# Changing an antibody Fv against a DUF2093 protein

The target is a DUF2093 domain-containing protein from Asticcacaulis.

Target sequence: MHTPSPLPGQAVLHYGDGDYTIMRPGKFVLCAVSGRQVPLEALKYWNPRTQEAYAGPEEATQAWKNLKR

Starting Fv, numbered sequentially along each chain: VH: QVQLQQSGPRLVRPSQTLSLTCAISGDSDDFDLFGWSWIRQSPSRGLEWLGRTYYYYGWKNDYAVSVKSRITVNPDTSRNQFTLQLNSVTPEDTALYYCARGGFPLSPSPFALQYWGQGTLVTVSS VL: QSALTQPASVSGSPGQSITISCTGTSSVVRYLDYLSWYQQHPDKAPKVLLYELSRRPSGVSSRFSGSKSGNTASLTISGLQAEDQADYHCSSRTGSKRLVFGGGTKLTVL

This is the structural model for those sequences.
Amino acid sequence: MHTPSPLPGQAVLHYGDGDYTIMRPGKFVLCAVSGRQVPLEALKYWNPRTQEAYAGPEEATQAWKNLKR
Amino acid sequence: QVQLQQSGPRLVRPSQTLSLTCAISGDSDDFDLFGWSWIRQSPSRGLEWLGRTYYYYGWKNDYAVSVKSRITVNPDTSRNQFTLQLNSVTPEDTALYYCARGGFPLSPSPFALQYWGQGTLVTVSS
Amino acid sequence: QSALTQPASVSGSPGQSITISCTGTSSVVRYLDYLSWYQQHPDKAPKVLLYELSRRPSGVSSRFSGSKSGNTASLTISGLQAEDQADYHCSSRTGSKRLVFGGGTKLTVL
């Protein structure tokens, strides 16, 4: 049931400071806040320390506030 | 509604330390949700980002290579302000200095500078 | 030597559309999706027009739009107005977490 395996078409990325490296090719990643699929061409928000991706600025801000609070 | 108000001396002698303060007022989110930058502008170099401070598992700094050995940017969360110190100034440090608020630390564009101070013309001269 | 290159000046007449380019070197080209544009009137601080290449902050006219092609980002101003006469700056980050600005473009209306 709880498998760490990516979904079909899901990329696995290593998030750096302002860039990422593709570890497994794919078309999308999942937003850590909303669970929505984020196409790689639309991916602009992530946290290198947690290796989380976000759908947009609202989700990134929510994750940051929750992490610190 | 967020406003950045700069203060500090406008004339500094060569070899001294340039010190500026940027105070934040208005309806703002927590201080540690943003990056806080200093920028200067001169006819010869245009806009030049100097450095910033931001909170990401502790307060961090990034500095431009050109000033890295001489610059310190510090937050002062209790007074809702941040400061610039630039050591060992020369006449080439004469410029219009701005403070600015950048984006969230988790933003891929933490340097989108939405709010700017009014500018302080600092002259470095004997 | 600048990581972002802009034309020194552009001009246009009221009502026209104009485009200002910002071309990145290899040190910034992968970050053009995060590029910002600023407008600066004389004796005033820069004002952000666009961030994340094409996003407009609240209160910025839809006449301002941003795009990129290859290593060049573009600011397009449609329906040019006299008050658009100003300096325009692009900025992007480098891979070493530093901000760089283009040299600026002076826009003259008429």

All structures and binding outcomes here are computed predictions, not experimental observations.

## Heavy tyrosine 56 to histidine

Q: How does changing heavy tyrosine 56 to histidine, in CDR-H2, fare?

A: The mutant ranks lower than the start, which remains the running best. Neither has a reliably modelled complex, so contacts cannot explain the difference.

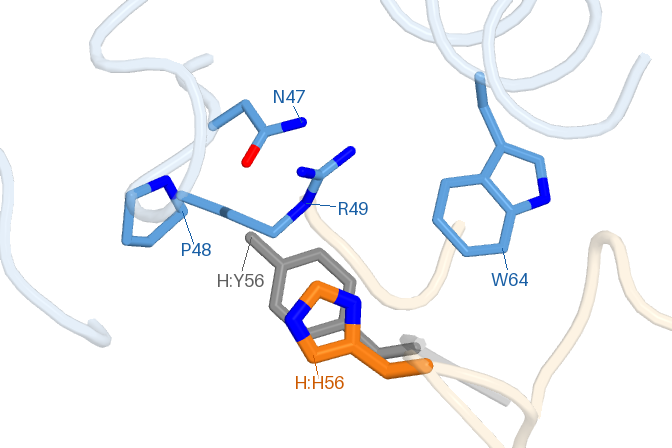
Heavy tyrosine 56 (gray) to histidine (orange), with target Asn47, Arg49 and Trp64 in blue. In every panel, a dashed line is a polar contact in that particular model; the text counts only contacts that most of the models share.

## Heavy tyrosine 56 to lysine

Q: What about heavy tyrosine 56 to lysine?

A: A weaker binder is expected, again with no dependable pose. Since both replacements lose, tyrosine's large phenolic ring may suit this position, and it stays.

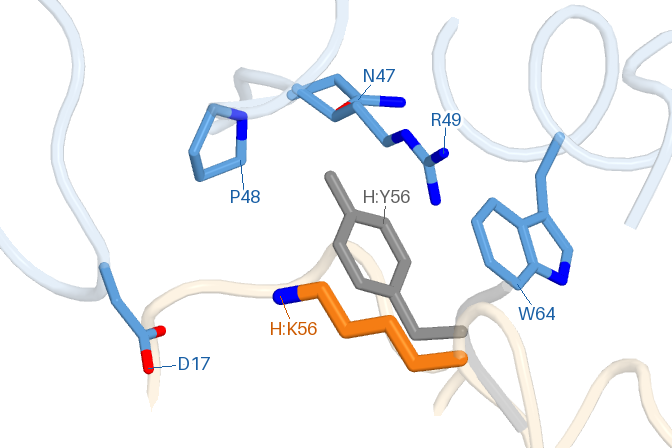
Heavy tyrosine 56 to lysine, with target Asp17, Asn47 and Arg49.

## Light tyrosine 34 to glutamate and lysine 97 to histidine

Q: What follows from light tyrosine 34 to glutamate (CDR-L1) with light lysine 97 to histidine (CDR-L3)?

A: The pair ranks lower and is dropped. It makes the light chain more negative, but its placement is uncertain and neither change can be singled out.

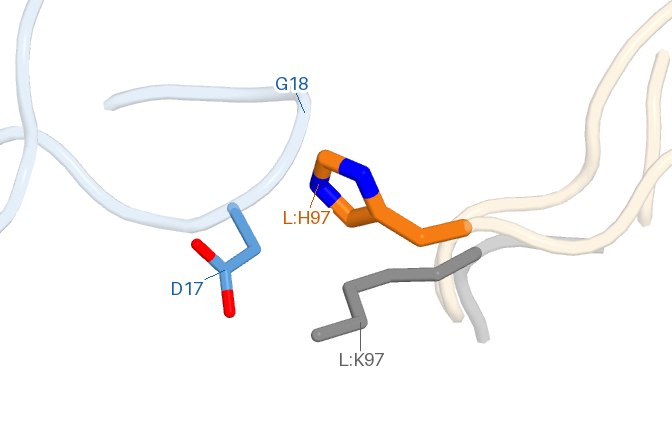
Light lysine 97 to histidine, with target Asp17 and Gly18.

## Heavy leucine 106 to phenylalanine

Q: Does heavy leucine 106 to phenylalanine, in CDR-H3, make a difference?

A: The mutant ranks about level with the start, so leucine stays. No trustworthy pose emerges with either hydrophobic side chain.

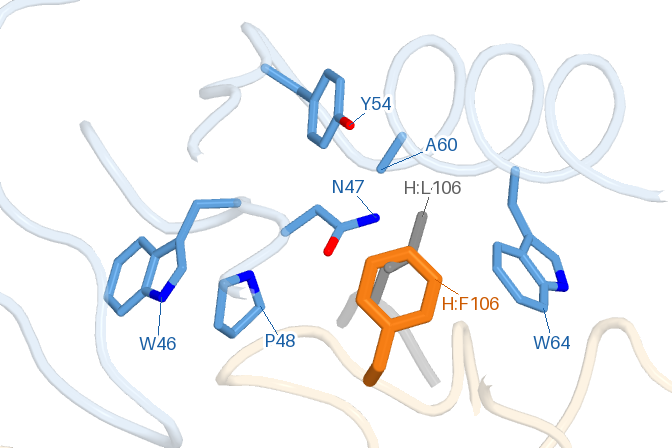
Heavy leucine 106 to phenylalanine, with target Trp46, Tyr54 and Trp64.

## Heavy phenylalanine 104 to histidine

Q: What does heavy phenylalanine 104 to histidine do in CDR-H3?

A: This mutant is expected to be a stronger binder and becomes the running best. A well-defined complex now appears, with heavy His104 against target Tyr45 and Ala60. A smaller, more polar ring probably fits this spot better, though phenylalanine's contacts are unknown.

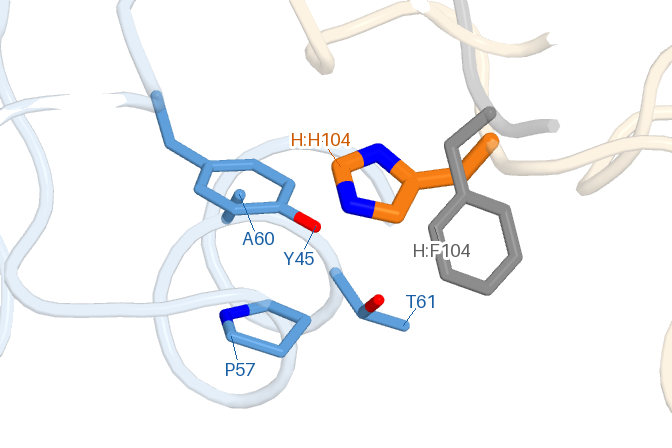
Heavy phenylalanine 104 to histidine, with target Tyr45, Ala60 and Thr61.

## Light glutamate 52 to lysine

Q: How does light glutamate 52 to lysine, in CDR-L2, compare?

A: It ranks far lower and is discarded. Light Glu52 hydrogen-bonds to target Tyr45, rests against it, and has a backbone hydrogen bond with target Lys44. With lysine the pose becomes uncertain, plausibly because the new positive charge repels Lys44.

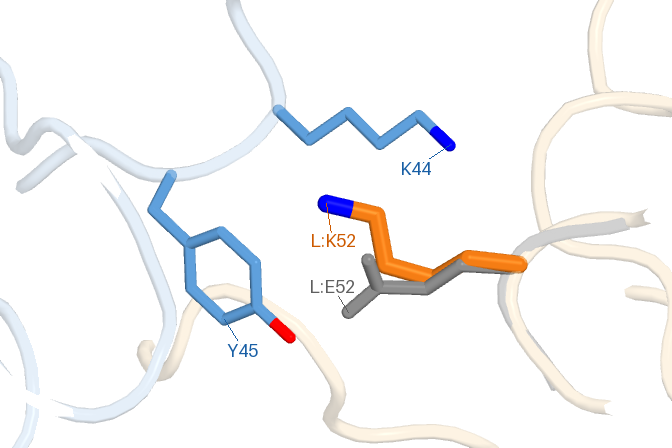
Light glutamate 52 to lysine, laid onto the earlier design's pose, with target Lys44 and Tyr45.

## Heavy histidine 104 to phenylalanine and light arginine 30 to aspartate

Q: What happens when heavy histidine 104 to phenylalanine accompanies light arginine 30 to aspartate (CDR-L1)?

A: The mutant is expected to be a weaker binder and is set aside. It has no reliable pose, and gives up both the histidine touching target Tyr45 and Ala60 and the arginine salt-bridged to target Asp19. Aspartate might repel Asp19, but restoring phenylalanine could alone explain the drop.

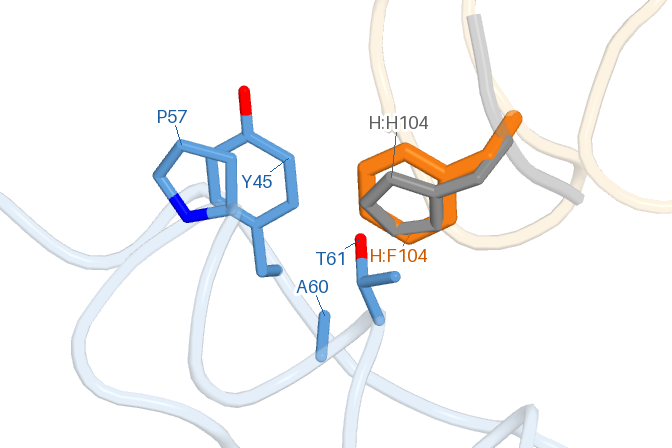
Heavy histidine 104 to phenylalanine, with target Tyr45, Ala60 and Thr61.

## Heavy leucine 33 to glutamine and tyrosine 57 to glutamine

Q: Where does heavy leucine 33 to glutamine (CDR-H1) with heavy tyrosine 57 to glutamine (CDR-H2) rank?

A: Far lower, so neither is kept. Heavy Leu33 lies against target Trp64 and Lys65, and heavy Tyr57 against target Arg49, whereas the mutant cannot be placed with confidence. Polar, flexible glutamine probably makes a poorer packing surface at one or both sites.

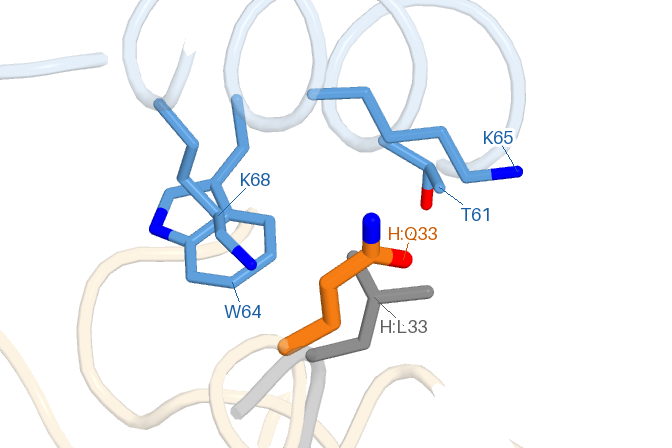
Heavy leucine 33 to glutamine, laid onto the earlier design's pose, with target Trp64 and Lys65.

## Heavy leucine 33 to phenylalanine and leucine 106 to phenylalanine

Q: What comes of heavy leucine 33 to phenylalanine plus heavy leucine 106 to phenylalanine?

A: A much weaker binder is expected, and both leucines stay. Each touches target Trp64, with heavy Leu106 also nestled among target Asn47, Tyr54, Ala60 and Ala63. The mutant lacks a settled pose, perhaps through crowding. Phenylalanine at 106 was neutral earlier, but in an already uncertain complex, so position 33 cannot be blamed alone.

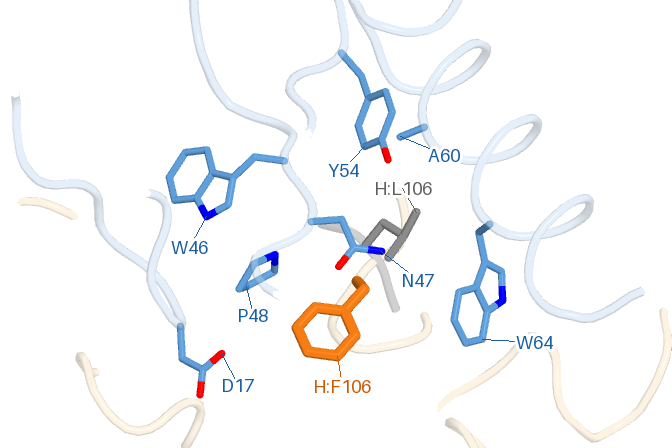
Heavy leucine 106 to phenylalanine, with target Asn47, Tyr54, Ala60 and Trp64.

## Heavy proline 108 to valine

Q: What is the effect of heavy proline 108 to valine, in CDR-H3?

A: The mutant ranks far higher and becomes the running best. Proline touched target Lys44, Tyr45 and Trp46. Valine still meets Lys44 and Trp46 and adds a backbone-to-backbone hydrogen bond with Lys44. Unlike proline, it has a backbone NH to donate, which likely helps the loop pair with the target.

Elsewhere, heavy Leu106 gains a backbone-to-backbone bond with target Trp46, heavy His104 bonds to the backbone of target Thr61, and heavy Tyr56 settles against target Asn47. Heavy Leu33 loses target Lys65, and light Asp33 its backbone bond to target Lys44.

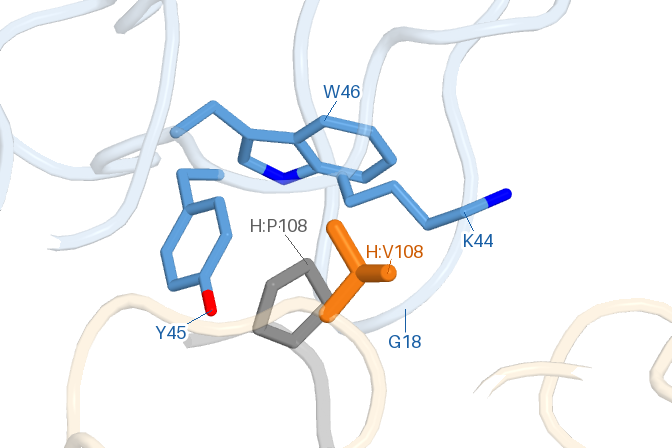
Heavy proline 108 to valine, with target Lys44, Tyr45 and Trp46.

## Heavy proline 110 to aspartate

Q: How does heavy proline 110 to aspartate, further along CDR-H3, fare?

A: Its rank is essentially unchanged, so proline stays. Neither residue contacts the target consistently, and shifts elsewhere may cancel. Light Glu52 gains a salt bridge to target Lys44 and light Arg93 meets target Asp17, but light Arg55 nears the like-charged Lys44, while heavy Asp30 and His104 lose target Lys68 and Thr61, respectively.

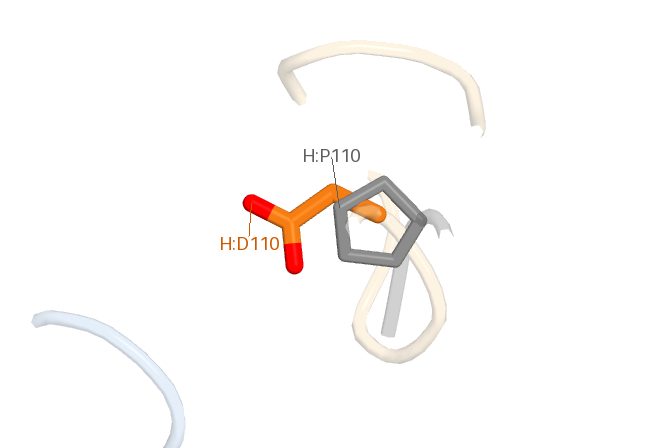
Heavy proline 110 to aspartate, with no target residue close enough to draw.

## Heavy lysine 60 to arginine and proline 105 to valine

Q: What about heavy lysine 60 to arginine (CDR-H2) with heavy proline 105 to valine (CDR-H3)?

A: A stronger binder is expected, and both changes join the running best. The contacts do not explain why. Heavy Lys60 had no lasting contact, while arginine approaches the like-charged target Arg49. Heavy Pro105 rested on target Trp64, which valine only grazes. Heavy Asp30 also loses its salt bridge to target Lys68, and heavy His104 its packing and backbone bond to target Thr61.

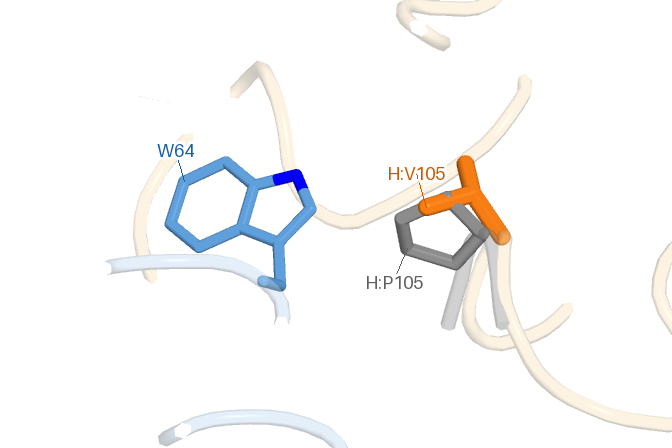
Heavy proline 105 to valine, with target Trp64.

## Heavy aspartate 30 to tryptophan and histidine 104 to tyrosine

Q: How does heavy aspartate 30 to tryptophan (CDR-H1) with heavy histidine 104 to tyrosine compare?

A: The pair ranks far lower and is dropped. Heavy Asp30 has no persistent contact, while heavy His104 touches target Tyr45 and Ala60 and still has a hydrogen bond to Thr61. The mutant's pose is unresolved. Tyrosine may be too large at 104, as phenylalanine seemed to be, though tryptophan could also contribute.

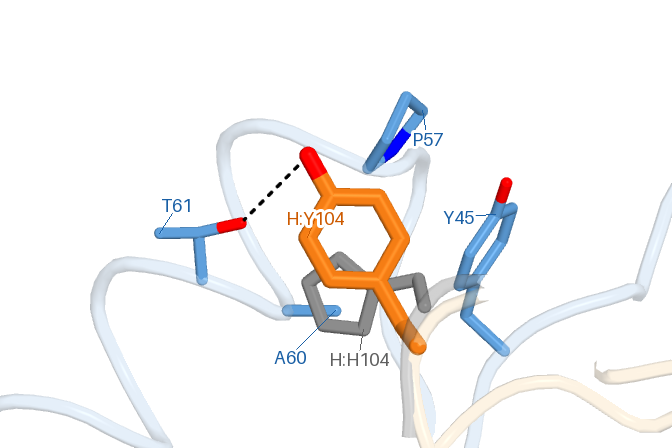
Heavy histidine 104 to tyrosine, with target Tyr45, Ala60 and Thr61.

## Light arginine 98 to serine

Q: What does light arginine 98 to serine do in CDR-L3?

A: Predicted binding is about the same, and arginine stays. Neither side chain holds a target contact, which probably explains the tolerance.

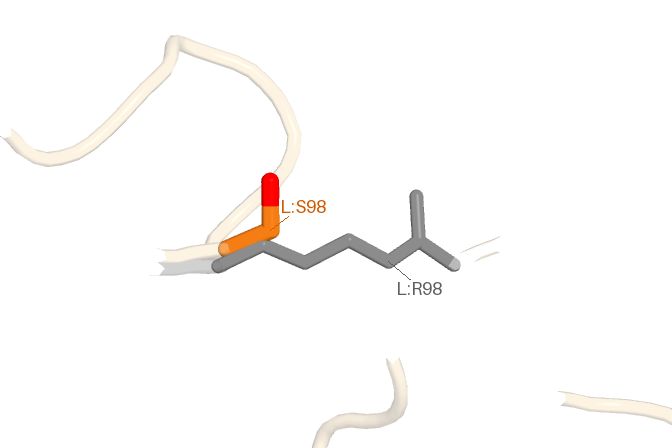
Light arginine 98 to serine, with no target residue close enough to draw.

## Light glutamate 52 to tryptophan

Q: Where does light glutamate 52 to tryptophan rank?

A: About level with the running best, which is retained. Light Glu52 now only brushes target Lys44, while tryptophan lies against Lys44 and Tyr45 without evident benefit. The earlier drop with lysine may therefore reflect charge more than size, although the surrounding design has since changed.

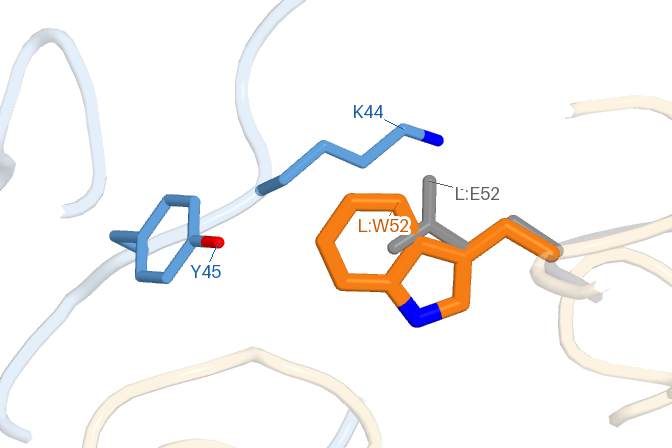
Light glutamate 52 to tryptophan, with target Lys44 and Tyr45.

## The resulting design

The overall best ranks far higher than the start and has a confidently predicted interface. It carries heavy lysine 60 to arginine, phenylalanine 104 to histidine, proline 105 to valine and proline 108 to valine.

Final sequence: VH: QVQLQQSGPRLVRPSQTLSLTCAISGDSDDFDLFGWSWIRQSPSRGLEWLGRTYYYYGWRNDYAVSVKSRITVNPDTSRNQFTLQLNSVTPEDTALYYCARGGHVLSVSPFALQYWGQGTLVTVSS VL: QSALTQPASVSGSPGQSITISCTGTSSVVRYLDYLSWYQQHPDKAPKVLLYELSRRPSGVSSRFSGSKSGNTASLTISGLQAEDQADYHCSSRTGSKRLVFGGGTKLTVL

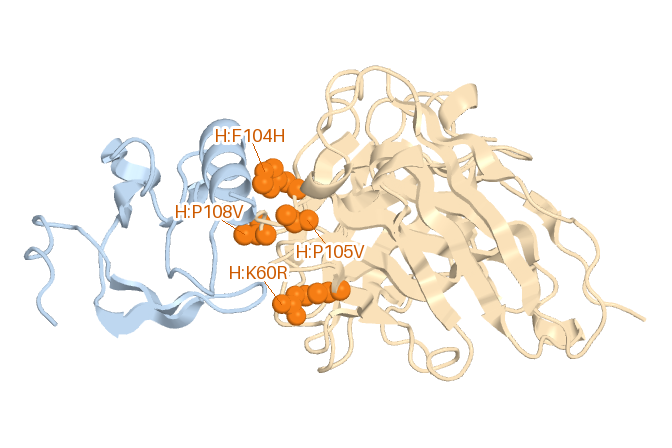
The final complex, with the target pale blue, the binder pale orange and the changed side chains as orange spheres.

## What this target wants

The predictions favor a CDR-H3 that pairs its backbone with target Lys44 and Trp46, through valine rather than proline at heavy 108 and leucine at heavy 106, which also covers target Ala60 and Trp64. At heavy 104 they favor a compact, hydrogen-bonding ring beside target Tyr45 and Thr61.

Around this core, hydrophobic heavy Leu33 meets target Trp64, and heavy Tyr56 and Tyr57 offer packing and hydrogen bonds to target Asn47 and Arg49. Modelled salt bridges join heavy Asp32 to target Lys68, and light Arg30 and Arg93 to target Asp19 and Asp17. Heavy Arg60 and Val105 are supported only as a pair.

The predictions argue against histidine or lysine at heavy 56, phenylalanine at heavy 104, and lysine at light 52. Less certainly, from paired changes, they discourage tyrosine at heavy 104, glutamine at heavy 33 and 57, enlarging heavy leucines 33 and 106 together, and acidic residues at light 30 or 34.